The binder, a nanobody, covered a mostly helical surface on a GYD domain-containing protein from Methanotrichaceae. Charged and polar side chains ran along one side of this site, beside a more hydrophobic patch bordered by an arginine and a short stretch of loop. Every structure and effect described here was predicted, and none rests on a binding measurement.

Target sequence, possibly a single domain of the protein: MKNYIMLTTLTEEGSRTVKNQPERILQVNKAVESWGAKIVGQYALFGPYDFLTLLQADDDMTILKIAAELGSRGTLKTMTLPAVTIDEFVKGISE

Starting nanobody: QVQLQQSGGGLVQAGGSLRLSCAASGRTDAISATGWFRQAPGKEREFVGGIDLISGSTTYADSVRGRFTISRDDAKATVYLQMNSLKPEDTAVYYCATGLYTPDVRREDQYDIWGQGTQVTVSS

Structure prediction before any mutation:
Amino acid sequence: MKNYIMLTTLTEEGSRTVKNQPERILQVNKAVESWGAKIVGQYALFGPYDFLTLLQADDDMTILKIAAELGSRGTLKTMTLPAVTIDEFVKGISE
Amino acid sequence: QVQLQQSGGGLVQAGGSLRLSCAASGRTDAISATGWFRQAPGKEREFVGGIDLISGSTTYADSVRGRFTISRDDAKATVYLQMNSLKPEDTAVYYCATGLYTPDVRREDQYDIWGQGTQVTVSS
Repeated sequence: MKNYIMLTTLTEEGSRTVKNQPERILQVNKAVESWGAKIVGQYALFGPYDFLTLLQADDDMTILKIAAELGSRGTLKTMTLPAVTIDEFVKGISE
Repeated sequence: QVQLQQSGGGLVQAGGSLRLSCAASGRTDAISATGWFRQAPGKEREFVGGIDLISGSTTYADSVRGRFTISRDDAKATVYLQMNSLKPEDTAVYYCATGLYTPDVRREDQYDIWGQGTQVTVSS
């Protein structure tokens, strides 16, 4: 299992959808999980991004496909960061 | 993990009616949209109509507007296409498709699972 941080910006279309039907966010989460990622946390943000989603997946291609599926539909854009836990980072640096 | 079973096609005279069914099983709570598409021999597959299952909004191709109606039965996880005033030009294989994230129900590339197809033949 690899860790990823996905930052999401809503387009104008996506913003209207969320305003009118905010529960759509939860439906998109079901799609992400059906496409092979596990959502371990999610936050709405202030600032230049609208959402932060903590994802786990078996490989990078799973996350790249999810980002392509989400980003191709005109409602949102993503910036996705591969990540390791602080514990993993400390162990890796100490070796 | 979603499976689709289509039914209801067949042969009908011009001016007649048919009802197509698209029954979903498996993880049906993840489905956000159902679309109907058709492909006549030698032609590209084209959009017929779709329903956004979150909002309940329906959309139809201009060629079928006023003649075709989409309805749903949530207890059976089934979407129907009622086809009235059928014309020979409606002859095609009809496919239902379901999407997990389908903000534009007209876009076939936003659907994830496709039914097997059912033949509709309208004789003159």

Numbering runs sequentially along each chain and follows no antibody scheme. At the start, the binder's CDR1 lay by target Gln27 and Lys30, and its CDR2 by Arg24 and Gln27, with binder Asp52 forming a salt bridge to Arg24. CDR3 covered target Val28, Ala31, Trp35, Leu70, Arg73 and Thr75. Each variant was built on the best design so far, called the parent, and compared with it. Substitutions were always in the binder, and the residues they touched belonged to the target.

The first variant changed Leu100 to Tyr and Tyr101 to Phe in CDR3. Leu100 had rested against target Ala31 and Trp35. Tyr101 had lain among Val28, Trp35, Leu70 and Arg73, with hydrogen bonds to Thr75 and, through the backbone, to Arg73. The pair was predicted to strengthen binding, and the variant became the parent. Tyr100 kept the leucine's contacts and also reached Ser34, while Phe101 lost only the bond to Thr75. Wider coverage of the helix by the ring at 100 may explain the gain, though this comparison could not separate the substitutions.

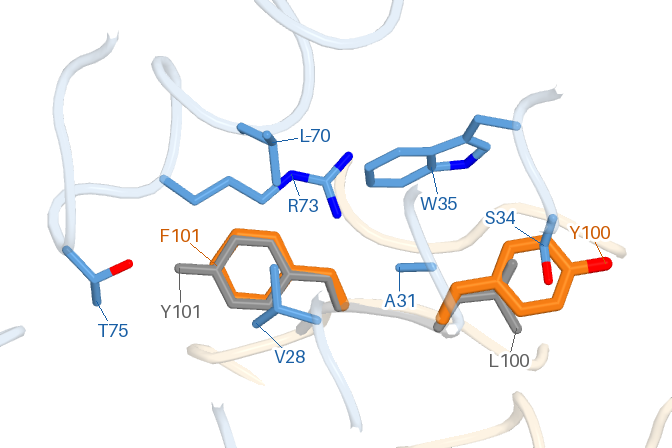
Leu100 to Tyr and Tyr101 to Phe near target Ala31, Ser34, Trp35 and Thr75, with old side chains in gray, new ones in orange and target residues in blue. Only one of the repeated predictions is pictured each time, with dashes for its possible hydrogen bonds; the text counts only contacts that most of the models share.

In CDR2, Ile54 to Val shortened a side chain that leaned on target Arg24 and Gln27. The modelled interaction stayed about the same, and the parent was kept. Valine touched the same residues, so the extra carbon of isoleucine apparently added little.

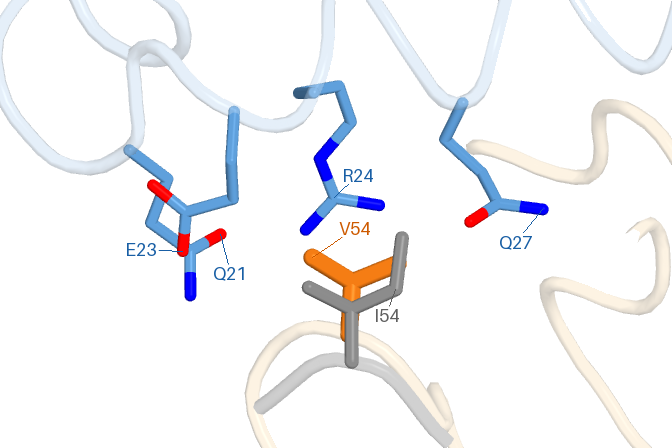
Ile54 to Val beside target Arg24 and Gln27.

Arg27 to Gln removed a positive charge from CDR1, where the arginine only grazed target Lys30, Glu33 and Ser34. Predicted binding was essentially unchanged, so Arg27 stayed. The glutamine made no lasting contact, which suggested that this position lay outside the working interface.

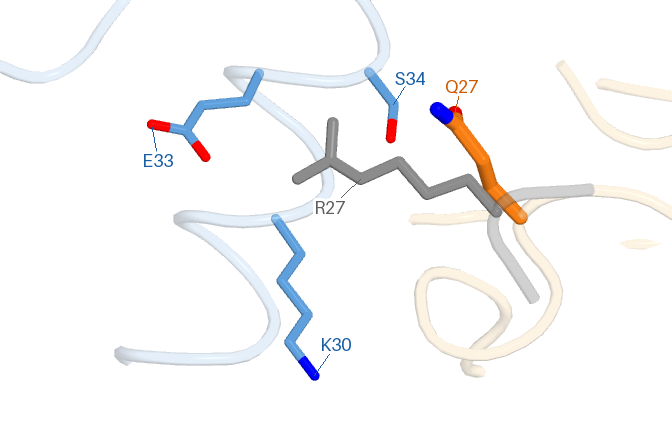
Arg27 to Gln near target Lys30, Glu33 and Ser34.

Asp29 to Asn neutralized a CDR1 residue that had a salt bridge with target Lys30 and a backbone hydrogen bond to Gln27. This made no appreciable difference to the modelled interaction and was not carried forward. Asn29 merely brushed both residues. Exposed salt bridges often contribute little, because water competes for both charges, and that may have applied here.

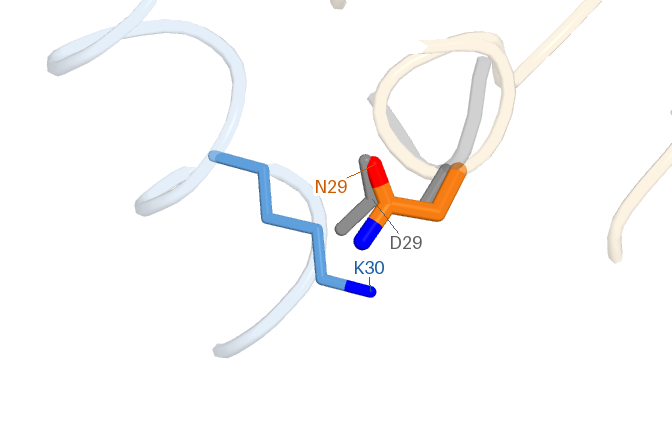
Asp29 to Asn beside target Lys30.

One variant combined Ser55 to Thr in CDR2 with Tyr100 to Gly and Phe101 to Ile in CDR3. The serine had been in faint contact with target Gln21 and Arg24, while the two rings covered Val28, Ala31, Ser34, Trp35, Leu70 and Arg73. Binding was predicted to weaken greatly, and the variant was dropped. It could not be placed reliably on the target. Stripping both rings from the hydrophobic patch was the likeliest cause, although no substitution was tested alone.

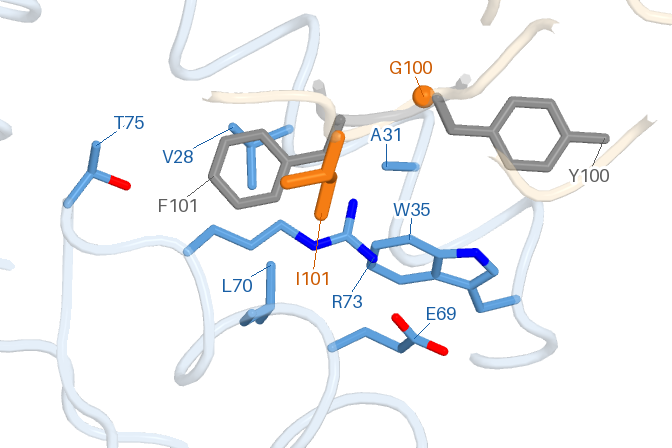
Tyr100 to Gly and Phe101 to Ile, with the variant laid onto the parent's pose, near target Val28, Ala31, Trp35 and Leu70.

Ile54 to Leu, Phe101 to Tyr and Arg106 to Glu were then made together. Ile54 had contacted target Arg24 and Gln27, Phe101 had sat among Val28, Trp35, Leu70 and Arg73, and Arg106 in CDR3 had no regular partner. The modelled interaction got stronger, and all three passed into the new parent. Leu54 lay against Glu23 and Arg24, and Glu106 remained clear of the target. Tyr101 regained its hydrogen bond to Thr75, though it no longer packed against Trp35 in this model. The restored bond was a plausible contributor, but the credit could not be assigned.

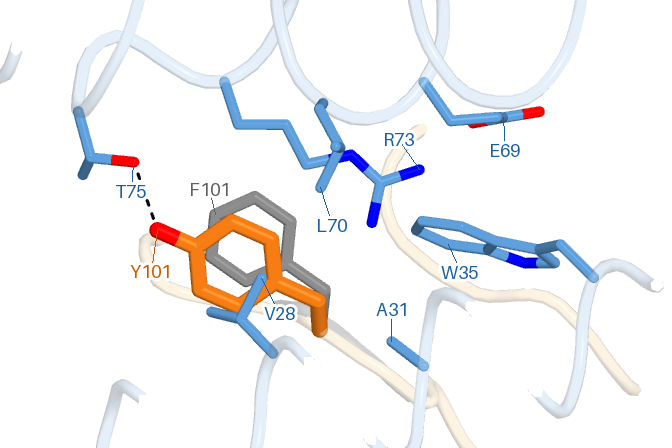
Phe101 to Tyr among target Val28, Trp35, Leu70, Arg73 and Thr75.

Tyr100 to Leu put the starting residue back in place of the ring that spanned target Ala31, Ser34 and Trp35. The modelled interaction became much weaker, and the tyrosine was retained. Leucine still met Ala31 and Trp35 but fell short of Ser34. This single substitution showed that tyrosine mattered in this parent, probably because its broad, flat ring covered more of the helix.

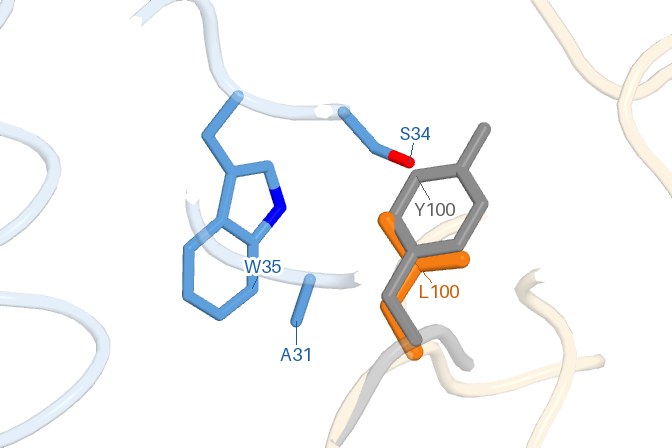
Tyr100 to Leu against target Ala31, Ser34 and Trp35.

Further along CDR3, Pro103 to Asp replaced a residue nestled against target Arg73 and Thr75. It was predicted to weaken binding sharply and was discarded. Asp103 touched Arg73 without forming a salt bridge and lost Thr75, while binder Leu54 lost its contact with Glu23. Proline restricts the backbone as well as offering a nonpolar surface, so it may have held the loop in a suitable shape.

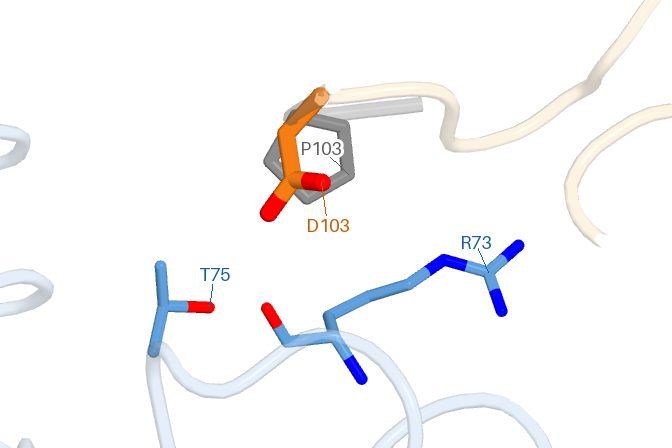
Pro103 to Asp beside target Arg73 and Thr75.

Ala30 to Val in CDR1 was paired with Gln110 to Ile in CDR3. In this parent the alanine only skimmed target Lys30 and Ser34, and the glutamine lay against Arg73. Predicted binding weakened, so neither was kept. Both new residues had the same contacts as the old ones, and binder Arg107 gained a hydrogen bond to the backbone of target Ser72. The contacts did not explain the decline or show which substitution caused it.

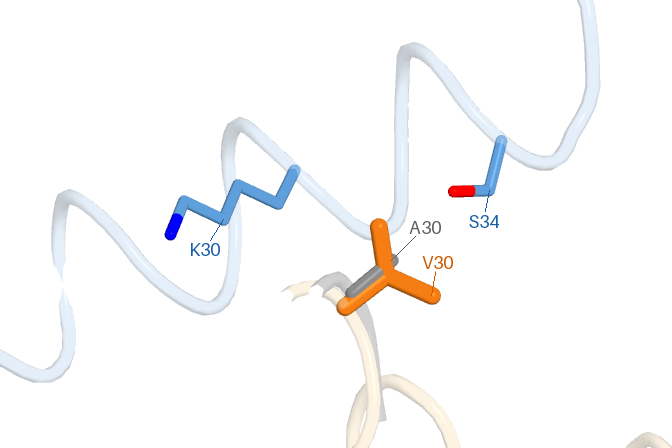
Ala30 to Val near target Lys30 and Ser34.

Tyr101 to Glu put an acid where the ring had contacted target Val28, Leu70 and Arg73 and hydrogen-bonded to Thr75. A large weakening of binding was predicted, and the parent stood. Glu101 kept only the contact with Val28 and the backbone hydrogen bond to Arg73. Despite the nearby arginine, no salt bridge formed. The substitution probably left the hydrophobic patch poorly filled and placed a charge in unfavorable surroundings.

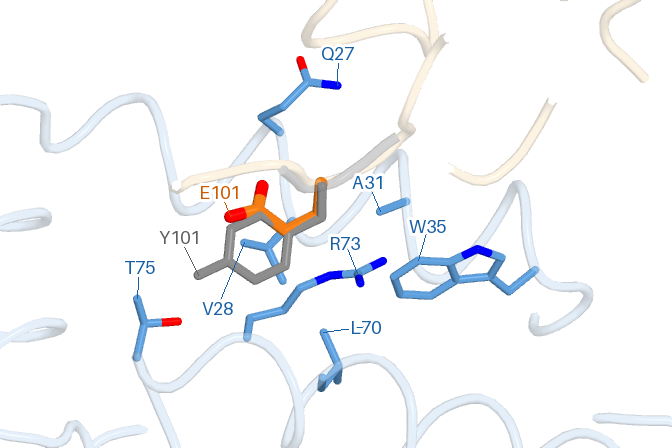
Tyr101 to Glu among target Val28, Leu70, Arg73 and Thr75.

Ala30 to Gly removed the methyl group of the binder residue that lay just within reach of target Lys30 and Ser34. The modelled interaction got weaker, and alanine stayed. Gly30 made only glancing contact with Gln27, and the interface shifted elsewhere. Binder Leu54 reached Gln21, Asp112 formed a salt bridge with Arg73, and Tyr100 gained Lys30 but lost Trp35. A more flexible CDR1 may have let the binder settle differently, with the new contacts failing to make up for the lost one.

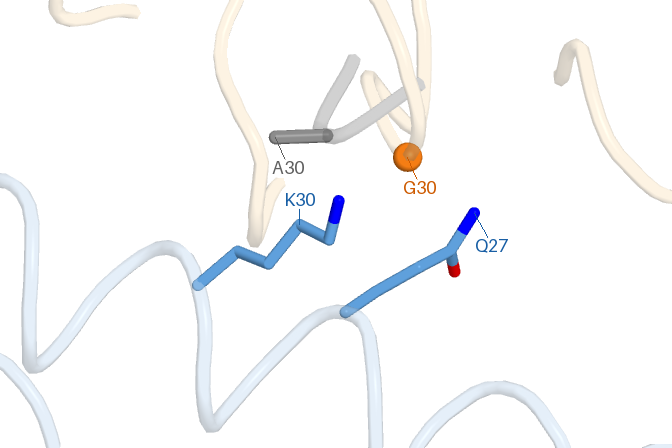
Ala30 to Gly, with the parent laid onto the variant's pose, near target Gln27 and Lys30.

Leu54 to His introduced a polar ring where leucine had rested on target Glu23 and Arg24. Predicted binding fell steeply, and the substitution was rejected. No dependable pose emerged. Valine, isoleucine and leucine had all been accommodated here, so the position may have needed an aliphatic group to lie along the carbon chain of Arg24.

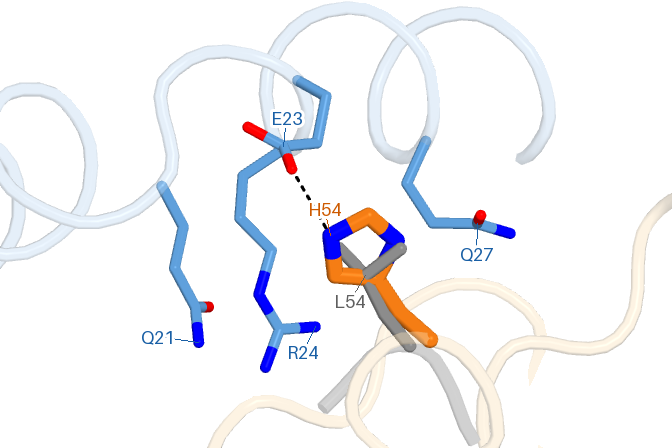
Leu54 to His beside target Glu23 and Arg24.

In CDR1, Ser32 to Arg replaced a small residue that sat against target Gln27. This was predicted to make binding far weaker, leaving the parent in place. The binder's position on the target became uncertain. Arginine may have been too long for the space, and its charge would have been close to target Lys30.

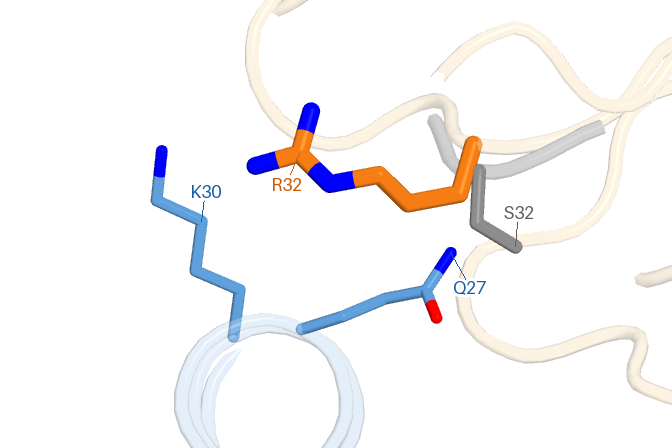
Ser32 to Arg near target Gln27 and Lys30.

Another variant carried Asp29 to Tyr, Gln110 to Glu and Asp112 to Leu. In the parent, Asp29 had only slight contact with target Lys30, and Gln110 lay on Arg73. Asp112 in CDR3 packed against Trp35 and hydrogen-bonded to it, while sitting near the like charge of Glu69. The modelled interaction got much weaker, and none of the three was adopted. There was no trustworthy pose to inspect. Leucine could not have kept a side-chain hydrogen bond to Trp35, but either of the other substitutions might also have been responsible.

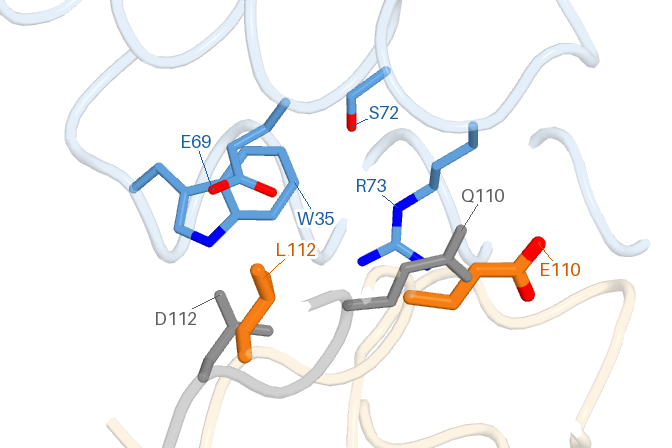
Gln110 to Glu and Asp112 to Leu near target Trp35, Glu69 and Arg73.

Ser55 to Asp added a negative charge to CDR2, where serine had scarcely reached target Gln21 and Arg24. The substitution was predicted to strengthen binding and gave the next parent. Asp55 formed a hydrogen bond with Gln21 and a salt bridge with Arg24, although binder Ser32 lost its contact with Gln27. The carboxylate seemed to have the reach and charge to engage residues that serine had left largely unused.

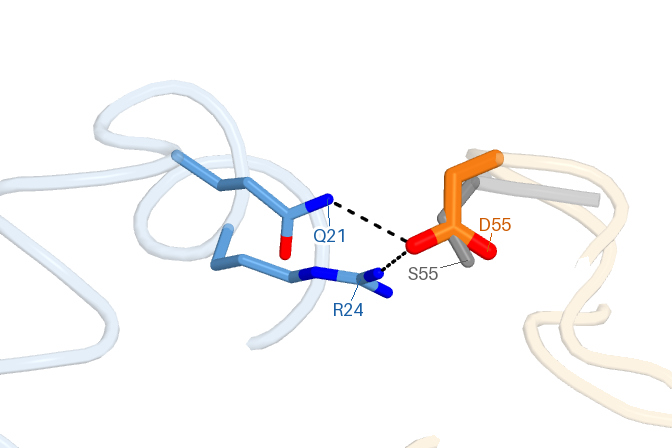
Ser55 to Asp beside target Gln21 and Arg24.

Leu54 to Ile restored the starting residue at a position that now contacted target Glu23, Arg24 and Gln27. The modelled interaction was about as strong as before, and leucine remained. Ile54 gave up Glu23, while target Gln27 gained a backbone hydrogen bond from binder Ala30 and a contact with Ser32. The exact branching of this aliphatic side chain appeared to matter little.

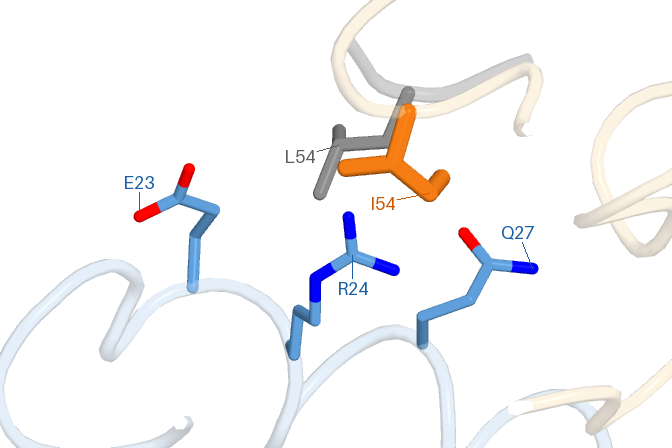
Leu54 to Ile against target Glu23, Arg24 and Gln27.

Asp29 to Arg reversed the charge of a residue in marginal contact with target Lys30. Binding was predicted to be much weaker, so the aspartate was kept. Arg29 also only grazed Lys30, while binder Ser32 regained Gln27 and Gln110 made a backbone hydrogen bond to Arg73. These contacts did not account for the loss. Since neutral asparagine had been tolerated earlier, repulsion from Lys30 or the added bulk was a likelier cause than removal of the acid.

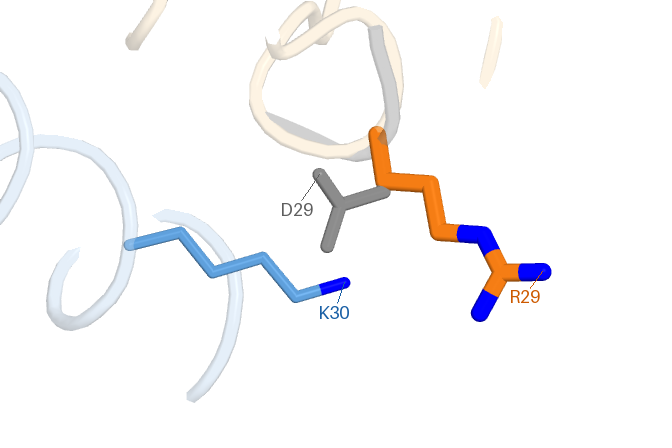
Asp29 to Arg beside target Lys30.

Gln110 to Tyr placed a ring at the CDR3 position that lay against target Arg73. The modelled interaction got stronger, and the variant replaced the parent. Tyr110 kept the contact with Arg73, and binder Ser32 again met Gln27. An aromatic face can interact favorably with arginine's flat, charged end, which may have improved the contact without adding a new partner.

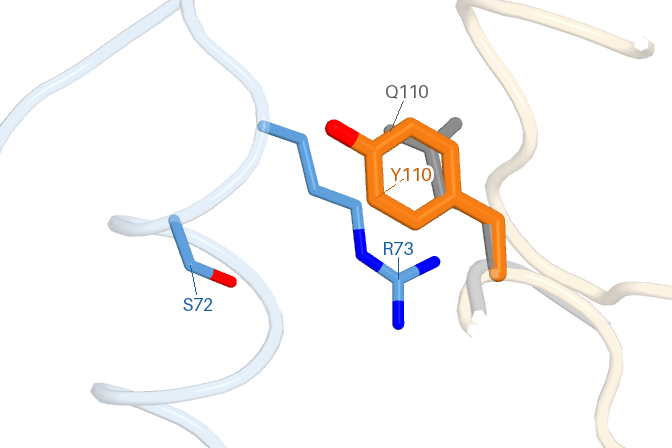
Gln110 to Tyr near target Ser72 and Arg73.

This variant was the best design overall, with a confidently modelled interface and binding predicted to be far stronger than at the start. It carried Ile54 to Leu, Ser55 to Asp, Leu100 to Tyr, Arg106 to Glu and Gln110 to Tyr, with position 101 back at its original tyrosine.

Final nanobody: QVQLQQSGGGLVQAGGSLRLSCAASGRTDAISATGWFRQAPGKEREFVGGIDLLDGSTTYADSVRGRFTISRDDAKATVYLQMNSLKPEDTAVYYCATGYYTPDVEREDYYDIWGQGTQVTVSS

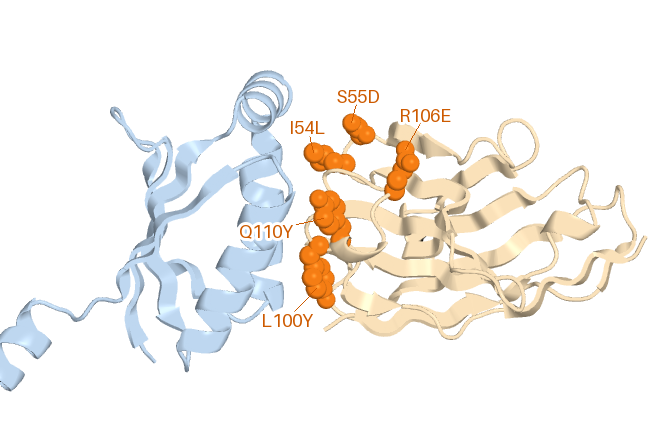
The whole final complex, with the target in pale blue, the binder in pale orange and the side chains that differ from the start as orange spheres.

Against this target, the predictions favored an interface centered on aromatic residues in CDR3. Binder Tyr100 covered target Ala31, Ser34 and Trp35, and Tyr101 lay among Val28, Trp35, Leu70 and Arg73 while hydrogen-bonding to Thr75. Phenylalanine was also accommodated at 101. Target Arg73 was best served by Pro103 and Tyr110, whereas acids at 101 and 103 did poorly despite its charge. Binder Asp112 hydrogen-bonded to Trp35, though neither its contribution nor that of Glu106 was isolated.

Negative charge was favored around target Arg24, where binder Asp55 joined Asp52 and also reached Gln21, next to an aliphatic residue at 54. In CDR1 the predictions favored keeping Ala30 and the small Ser32, with aspartate or asparagine at 29 facing target Lys30. They argued against arginine at 29 or 32, glycine at 30, histidine at 54, and giving up the rings at 100 and 101.